The target is a DUF6922 domain-containing protein from Candidatus Altarchaeales, and the sequence used here may be a single domain of it.

Target sequence: MKQRAKGNLPEDFRKYFWDCEFDELIMEKYPKFIAERILCFGNIKEIKWLLTKLNKDMFLKISTTSRRLDERTKNFWKIYFQNE

The site spans helices and neighboring loops. The binder is an antibody Fv with a heavy chain (HC) and a light chain (LC).

Starting design: VH: QVQLTESGPGLVAPSQSLSITCTVSGFSVSSSQMHWVRQPPGKGLEWLVVIDRDDSKYYNSALKSRLSISKDNSKSQVFLKMNSLQTDDTAMYYCARNASLEYWGQGTTLTVSS VL: DIELTQSPATLSVTPGDSVSLSCRASQSLVLSLHWYQQKSHESPRLLIKYDYIQESGIPSRFSGSGSGTDFTLSINSVETEDFGMYFCQQTQTRILTFGGGTKLEIK

Co-folded model of the target and the binder:
């Protein structure tokens, strides 16, 4: 009868969370942490997935202001969202 | 519910080998990273080694030649071996779970003395 | 290996003071810096994980901040039970390292 927290990230994202209990990692519980890890380490596929799961305003805020992203990456997203 | 318990010889002479066992309950060794960390008396923490879920092993660079780690999933045990002991290997030895080290055993003291 | 430098080595305070403990890394860490408390004769206890996430059961007066190479553990209104050693630790690489520690002691 023991229920475990059930993670909801795609299995192929496990490599970006090498130091976590990935099978218990829930997007809705840690959205900033998960988004920052994906934005720092992920490729276009992972970022597209993130855009389907994360509120657009929250993605914009994280991608343009995060202390974990370099200025070049933040400038890319600022320009990207200007064309929205 | 999660418990880790270290057991070892207590006192060992220089040049001999250390063998310490970490016995766990409340989780599966096969689904966790298992770490060893030591602390000399009055000093800081020193990470030693990890055995990952897939049996990959990573070692403290300065101690790699003297360390080995293994596990027995059926006995819920993790084993540390350290060769060529010297007096500065005197320390408290801990096992801990996962990279964030969220669970620690109570530790077992090793004294290396003639 | 990634070197972690903690400062100050010792911090003497009166209960009720608010304090900040520093951890500086020899290279940039991305969501991979953790903080531990160790009281006399006890095992270390995880306080903050992944730069800023508070571990379950940890009082809200403990918080983590910083990024890149500079990290801070903050304790708002120190209580008598908070005196002890504090260590930072990194998981950016598979070879883990700890800082040298900061001793928080009563003035």
């Amino acid at each position: 009868m023991k229920q475990r927290a059930k993670g909801n990230l795609p299995e192929d994202f496990r490599k970006y969370f090498w130091d976590c209990e990935f099978d218990e990692l829930i997007m809705e519980k840690y959205p900033k942490f998960i988004a920052e890890r994906i934005l720092c380490f992920g490729n276009i596929k992972e970022i597209k997935w993130l855009l389907t799961k994360l509120n657009k305003d929250m993605f914009l805020k994280i991608s343009t202001t995060s202390r974990r992203l370099d200025e070049r990456t933040k400038n890319f997203w600022k320009i990207y969202f200007q064309n929205e | 519910q999660v418990q880790l318990t270290e057991s070892g010889p207590g006192l060992v002479a220089p040049s001999q080998s250390l063998s310490i066992t970490c016995t766990v309950s409340g989780f599966s060794v096969s689904s966790s990273q298992m770490h060893w960390v030591r602390q000399p008396p009055g000093k800081g923490l020193e990470w030693l080694v990890v055995i990952d879920r897939d049996d990959s092993k990573y070692y403290n660079s300065a101690l790699k030649s003297r360390l080995s780690i293994s596990k027995d999933n059926s006995k819920s045990q993790v084993f540390l071996k350290m060769n060529s002991l010297q007096t500065d290997d005197t320390a408290m030895y801990y096992c801990a779970r996962n990279a964030s080290l969220e669970y620690w055993g109570q530790g077992t003291t090793l004294t290396v003395s003639s | 290996d990634i070197e972690l430098t903690q400062s100050p080595a010792t911090l003497s305070v009166t209960p009720g003071d608010s304090v900040s403990l520093s951890c500086r890394a020899s290279q940039s860490l991305v969501l991979s810096l953790h903080w531990y408390q160790q009281k006399s004769h006890e095992s270390p206890r995880l306080l903050i994980k992944y730069d800023y996430i508070q571990e379950s059961g940890i009082p809200s007066r403990f918080s983590g901040s910083g990024s890149g190479t500079d990290f801070t553990l903050s304790i708002n209104s120190v209580e008598t039970e908070d005196f002890g050693m504090y260590f930072c630790q990194q998981t950016q690489t598979r070879i883990l390292t700890f800082g040298g520690g900061t001793k928080l002691e009563i003035k």

The target's helices present Phe33, Cys40 and Phe41 among the charged Lys32, Glu36 and Arg37. One loop carries Trp18, Asp19 and Glu21, and another supplies Arg68. Binder residues are always marked HC or LC, unmarked residues belong to the target, and numbering is sequential along each chain. Every structure and outcome below comes from computational prediction, not measurement.

## Variant 1: HC 98, HC 99 and LC 30

We change HC Asn98 to Ala, HC Ala99 to Gly and LC Val30 to Ile. The original residues, respectively, hydrogen-bond to Glu21, rest against Asp19, and cover Cys40 and Phe41. Upon these substitutions, the complex is predicted to form more readily, and all three are kept.

HC Ala98 now lies against Glu21, HC Gly99 hardly meets Asp19, and LC Ile30 keeps the same nonpolar partners. HC Arg97 gains a salt bridge to Glu24. Smaller HC side chains may accommodate the acidic loop better, but no single substitution can take the credit.

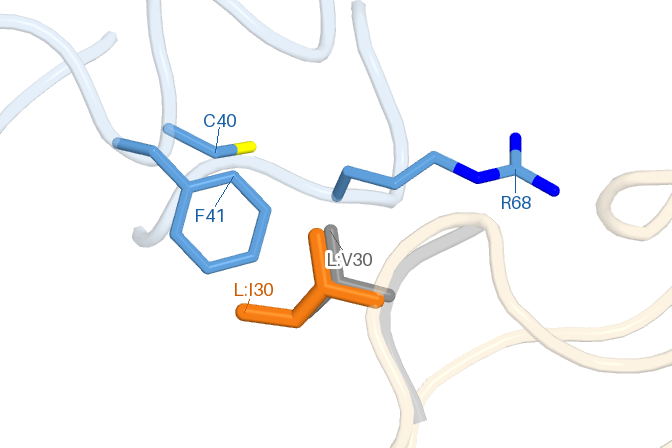
LC Val30 to Ile, with the old side chain gray, the new one orange, and target Cys40, Phe41 and Arg68 blue. Throughout, dashed lines are the polar contacts of just the one model drawn; the text counts only contacts that most of the models share.

## Variant 2: LC 91

LC Thr91 to Ser trims a residue that hydrogen-bonds to Asp19 and, through its backbone, to Trp18. According to the prediction, this variant binds better than the best design so far, and it is carried forward.

Serine preserves both bonds. HC Gly99 gains a backbone hydrogen bond with Asp19, while Glu21 gains a bond from HC Ser32 and loses its salt bridge with HC Arg97. Removing a methyl group probably lets the loops settle around Asp19.

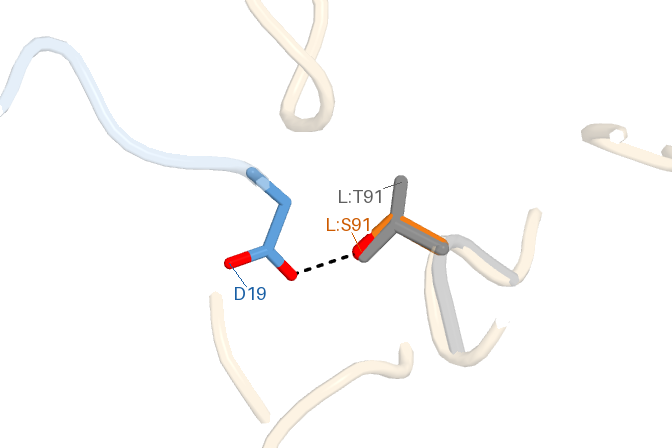
LC Thr91 to Ser beside target Asp19.

## Variant 3: HC 99 and LC 91

HC Gly99 to Ala and LC Ser91 to Thr restore a methyl group to two residues bonded to Asp19. What this does to predicted binding is reduce it.

LC Thr91 keeps serine's contacts, but HC Ala99 presses on Asp19 without the backbone bond. Space here seems limited.

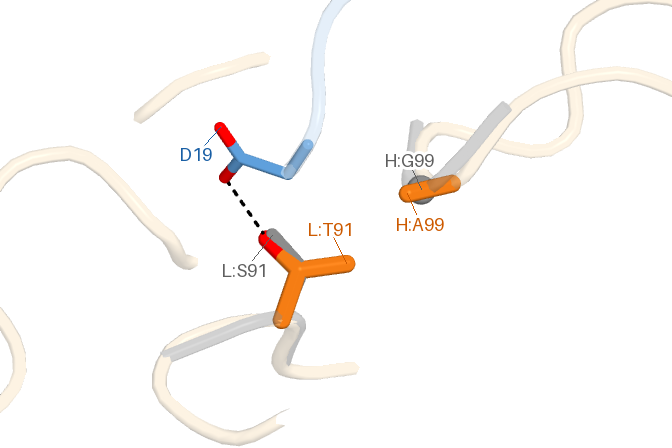
LC Ser91 to Thr and HC Gly99 to Ala around target Asp19.

## Variant 4: HC 99

HC Gly99, whose backbone bonds to that of Asp19, now changes alone, to Thr. If we introduce this substitution, the model shows looser binding.

Threonine leans on Asp19 in place of that bond, and HC Ser32 and HC Arg97 lose contacts with Glu21. As with alanine, a side chain here probably pushes the loops apart.

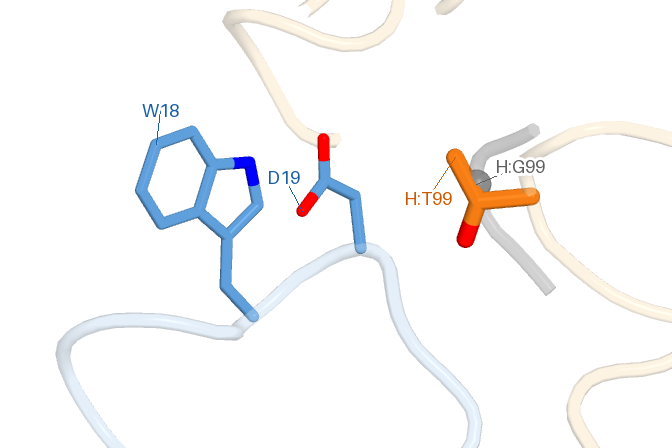
HC Gly99 to Thr near target Trp18 and Asp19.

## Variant 5: LC 30, 51 and 52

We change LC Ile30 to Glu, LC Asp51 to Pro and LC Tyr52 to His. The isoleucine covers Cys40 and Phe41, the aspartate pairs with Arg68, and the tyrosine hydrogen-bonds to Phe33 and Glu36. Upon these substitutions, the modelled complex forms far less readily.

No reliable pose emerges. Placing a charge on a nonpolar patch and removing a salt bridge are both plausible costs.

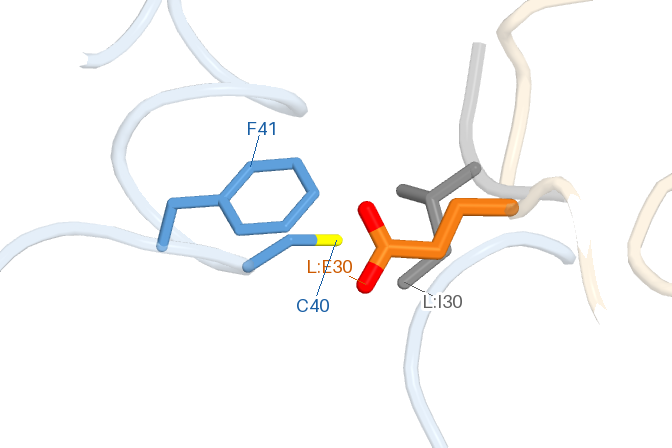
LC Ile30 to Glu, laid onto the earlier design's pose, with target Cys40 and Phe41.

## Variant 6: HC 27 and LC 32

HC Phe27 to Asp alters a residue grazing Arg4, and LC Ser32 to Leu one grazing Asp19 and Arg37. According to the prediction, this variant binds far worse than the best design so far.

Its placement is uncertain. Leucine may crowd the interface, or losing phenylalanine may unsettle the HC loop.

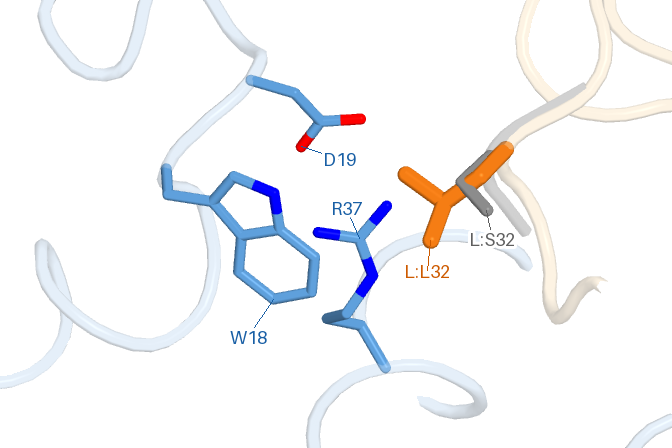
LC Ser32 to Leu near target Trp18, Asp19 and Arg37.

## Variant 7: LC 52

LC Tyr52 to Trp enlarges a residue that lies against Lys32 and Arg68 and hydrogen-bonds to Glu36 and the Phe33 backbone. The effect on predicted binding is to reduce it sharply.

Only the Lys32 contact survives. Tryptophan lacks the hydroxyl and has a different shape, so being aromatic is apparently not enough.

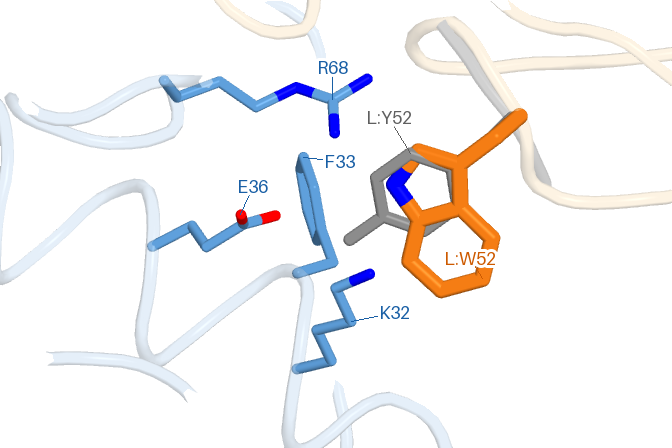
LC Tyr52 to Trp among target Lys32, Phe33, Glu36 and Arg68.

## Variant 8: LC 31, 91 and 92

We change LC Leu31 to Phe, LC Ser91 to Thr and LC Gln92 to Tyr. The leucine nestles among Phe33, Glu36, Arg37 and Arg68, the serine bonds to Trp18 and Asp19, and the glutamine skims Trp18 and Phe41. If we introduce all three, we see much looser predicted binding.

There is no dependable structure to interpret. LC Thr91 is already disfavored, and the added rings may cause crowding.

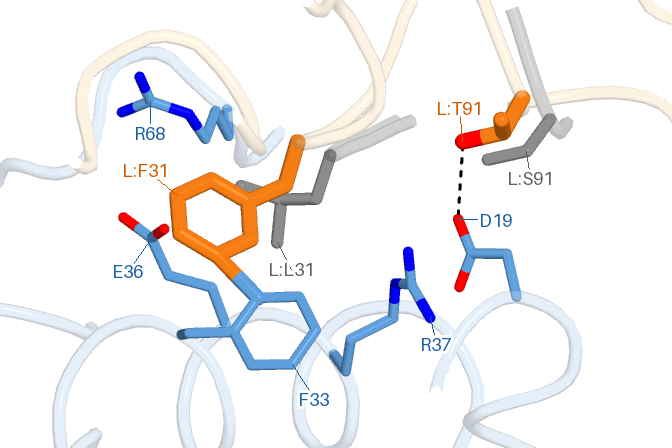
LC Leu31 to Phe and LC Ser91 to Thr with target Asp19, Phe33, Glu36, Arg37 and Arg68.

## Variant 9: LC 52

LC Tyr52 to Val removes both the ring that meets Lys32 and Arg68 and the hydroxyl. Upon this substitution, the complex is expected to form far less readily.

Valine scarcely reaches Arg68, the bonds to Phe33 and Glu36 vanish, and LC Leu31 loses its packing against Arg37. Together with the tryptophan result, this suggests a need for tyrosine's reach and hydrogen bonding.

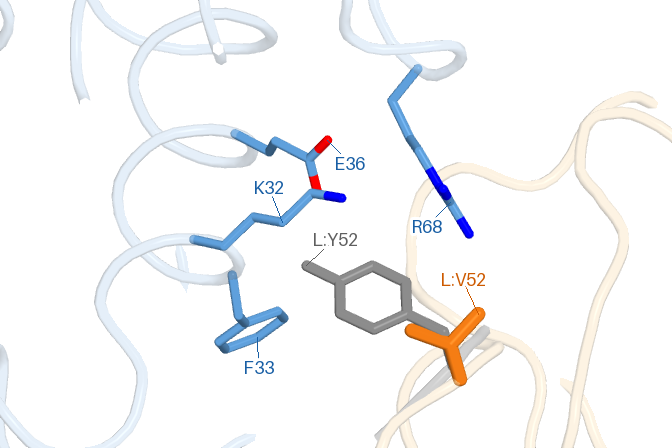
LC Tyr52 to Val with target Lys32, Phe33, Glu36 and Arg68.

## Variant 10: LC 31

LC Leu31 to Arg replaces the side chain seated among Phe33, Glu36, Arg37 and Arg68. The prediction has this variant binding far worse than the best design so far.

The binder cannot be placed with confidence. A long, positive side chain probably fits poorly between two target arginines, despite nearby Glu36.

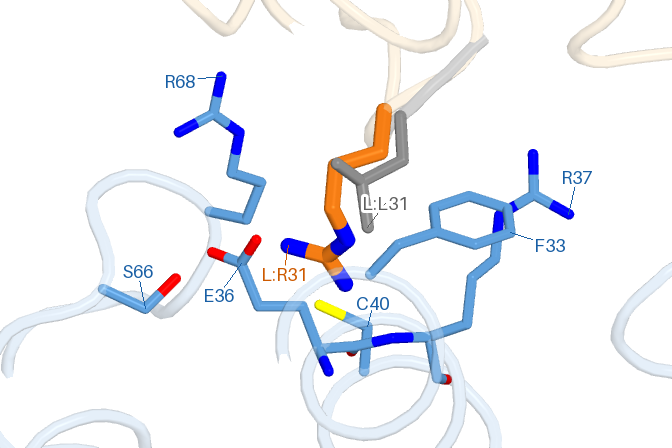
LC Leu31 to Arg, laid onto the earlier design's pose, near target Phe33, Glu36, Arg37 and Arg68.

## Variant 11: LC 31, 32 and 51

We change LC Leu31 to Val, LC Ser32 to Thr and LC Asp51 to Arg. These residues supply helix packing, a light touch on Asp19 and Arg37, and the Arg68 salt bridge. What the variant does to computed binding is reduce it greatly.

The pose is unresolved. Reversing the charge opposite Arg68 is a likely cost, though the other substitutions may contribute.

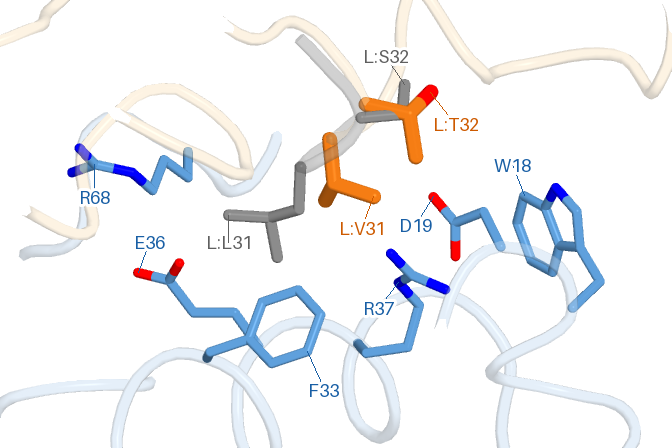
LC Leu31 to Val and LC Ser32 to Thr near target Asp19, Phe33, Arg37 and Arg68.

## Variant 12: LC 30, 31 and 52

LC Ile30 to Pro, LC Leu31 to Tyr and LC Tyr52 to Glu alter residues that cover the helical surface from Lys32 to Phe41. If we introduce them, the model shows much looser binding.

LC Pro30 only brushes Cys40 and Phe41, and LC Tyr31 loses packing against Arg37. LC Glu52 forms salt bridges with Lys32 and Arg68 but sits near the negative Glu36. The new charge pairs apparently cannot make up for lost packing and hydrogen bonds.

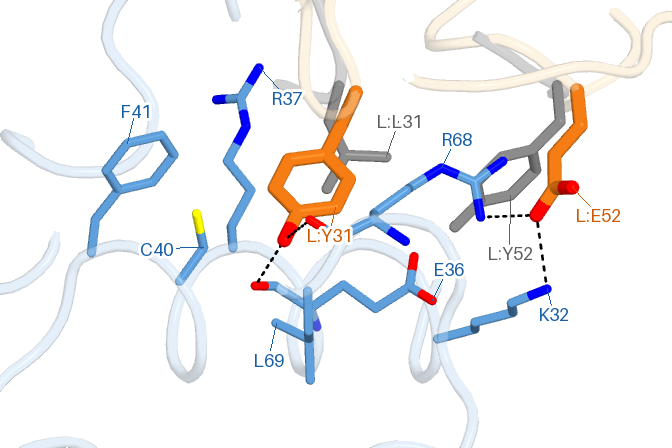
LC Leu31 to Tyr and LC Tyr52 to Glu near target Lys32, Glu36, Arg37 and Arg68.

## Variant 13: HC 31, HC 97 and LC 32

We change HC Ser31 to Gln, HC Arg97 to Tyr and LC Ser32 to Ile. Both serines make only glancing contacts, while the arginine rests on Glu21 and pairs with Glu24. Upon these substitutions, the predicted complex forms far less readily.

Without a trustworthy pose the cause stays open, although extra bulk at LC 32 is again a candidate.

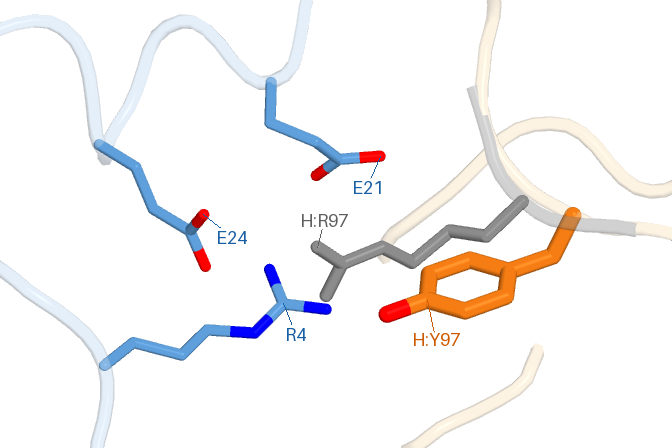
HC Arg97 to Tyr with target Arg4, Glu21 and Glu24.

## Variant 14: HC 97, HC 102 and LC 32

HC Arg97 to Phe removes the partner of Glu24, HC Glu102 to Phe alters a marginal neighbor of Glu21, and LC Ser32 to Lys lengthens a residue beside Asp19 and Arg37. According to the prediction, this variant binds far worse than the best design so far.

Its contacts cannot be read reliably. Every enlargement of LC Ser32 has fared badly, but always alongside other substitutions.

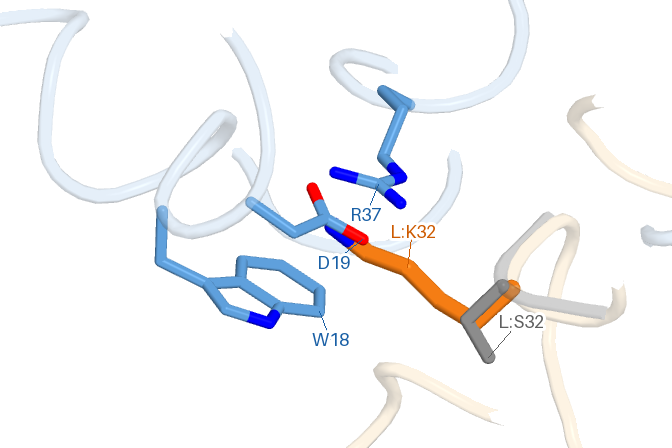
LC Ser32 to Lys, laid onto the earlier design's pose, with target Trp18, Asp19 and Arg37.

## Variant 15: HC 27 and 97

We change HC Phe27 to Pro, at the edge of Arg4, and HC Arg97 to Lys, facing Glu21 and Glu24. What this does to predicted binding is essentially nothing, and neither substitution is kept.

Lysine stays near Arg4 but loses both glutamate contacts, and HC Gly99 loses its bond to Asp19. These interactions seem dispensable here, so glycine's advantage may lie mainly in its size.

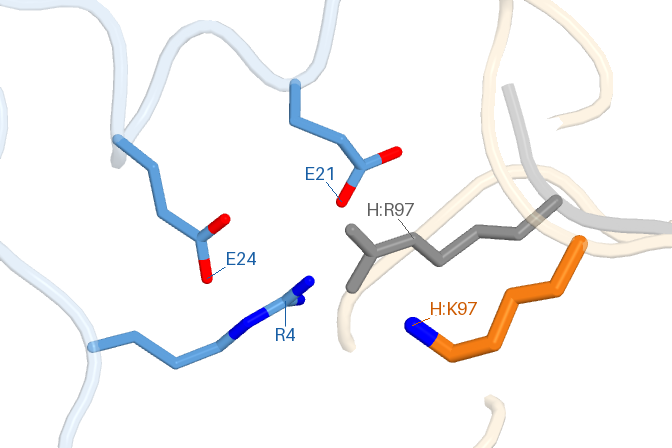
HC Arg97 to Lys with target Arg4, Glu21 and Glu24.

## Variant 16: HC 31 and LC 50

We change HC Ser31 to Ala and LC Tyr50 to His. The serine skims Glu21 and Asp23, while the tyrosine lies against Asp19, Cys20 and Phe33 and bonds to the Asp19 backbone. If we introduce both, we see tighter predicted binding, and this becomes the best design so far.

HC Ala31 remains peripheral, LC His50 retains only Phe33, and LC Ile30 gains a backbone hydrogen bond to Arg37. The smaller ring may let the LC seat better, but the contacts do not fully explain the gain, and neither substitution is tested alone.

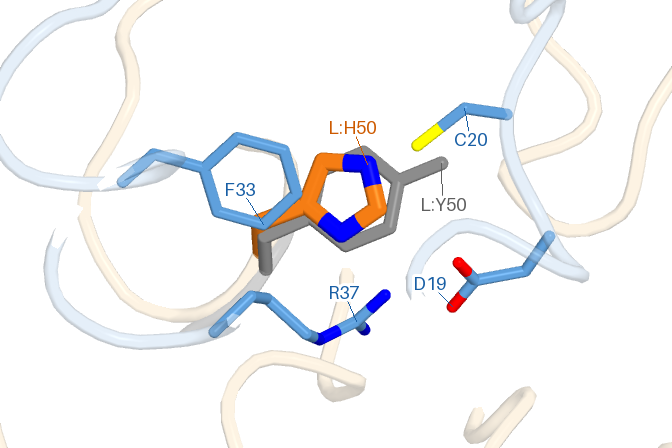
LC Tyr50 to His near target Asp19, Cys20, Phe33 and Arg37.

## Variant 17: LC 51

LC Asp51 to Tyr replaces the carboxylate paired with Arg68. Upon this substitution, the complex is predicted to form far less readily.

Tyrosine rests against Arg68 without balancing its charge, and HC contacts with Arg4 and Arg14 are lost. Packing seems a poor replacement for this salt bridge.

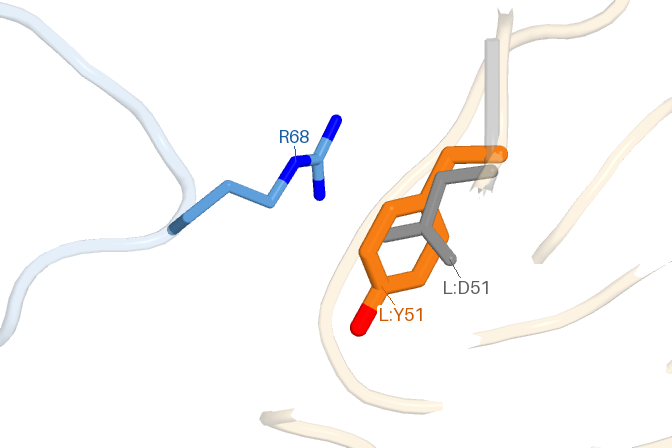
LC Asp51 to Tyr beside target Arg68.

## Variant 18: LC 30, 31 and 50

We change LC Ile30 to Tyr, LC Leu31 to Phe and LC His50 to Tyr. The isoleucine covers Cys40 and Phe41, and the other two meet Phe33. According to the prediction, this variant binds far worse than the best design so far.

LC Tyr30 loses Cys40, LC Phe31 keeps leucine's partners, and LC Tyr50 regains its earlier ones. The contacts hardly explain so large a drop, though three larger side chains may fit awkwardly together.

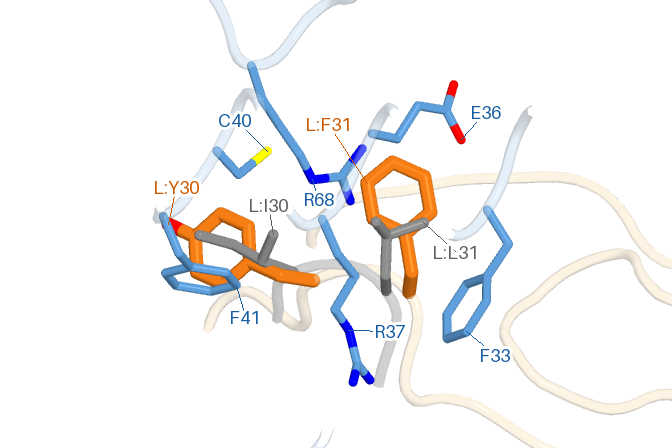
LC Leu31 to Phe and LC Ile30 to Tyr near target Phe33, Arg37, Cys40 and Phe41.

## The resulting design

The best design overall is variant 16, predicted to bind far better than the start. It carries HC Ser31 to Ala, HC Asn98 to Ala, HC Ala99 to Gly, LC Val30 to Ile, LC Tyr50 to His and LC Thr91 to Ser.

Final design: VH: QVQLTESGPGLVAPSQSLSITCTVSGFSVSASQMHWVRQPPGKGLEWLVVIDRDDSKYYNSALKSRLSISKDNSKSQVFLKMNSLQTDDTAMYYCARAGSLEYWGQGTTLTVSS VL: DIELTQSPATLSVTPGDSVSLSCRASQSLILSLHWYQQKSHESPRLLIKHDYIQESGIPSRFSGSGSGTDFTLSINSVETEDFGMYFCQQSQTRILTFGGGTKLEIK

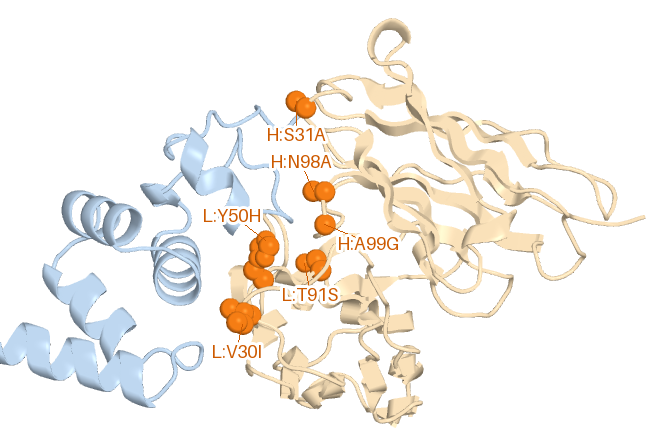
The whole final complex, with the target pale blue, the binder pale orange, and side chains that differ from the start as orange spheres.

## What this target wants

On the helical surface, the predictions favor aliphatic side chains: LC Ile30 over Cys40 and Phe41, and LC Leu31 between Phe33, Arg37 and Arg68. They also favor the negative LC Asp51 opposite Arg68, and LC Tyr52 bonding to Glu36 and the Phe33 backbone.

Around Asp19 they favor small residues, particularly HC Gly99 and LC Ser91. HC Ala98, LC His50 and an unchanged LC Ser32 fit this picture, although their evidence comes only from combined substitutions.

The predictions argue against arginine at LC 31, replacing LC Asp51 or LC Tyr52, and adding bulk beside Asp19. With less certainty, they also disfavor aromatic rings at LC 30 and LC 31.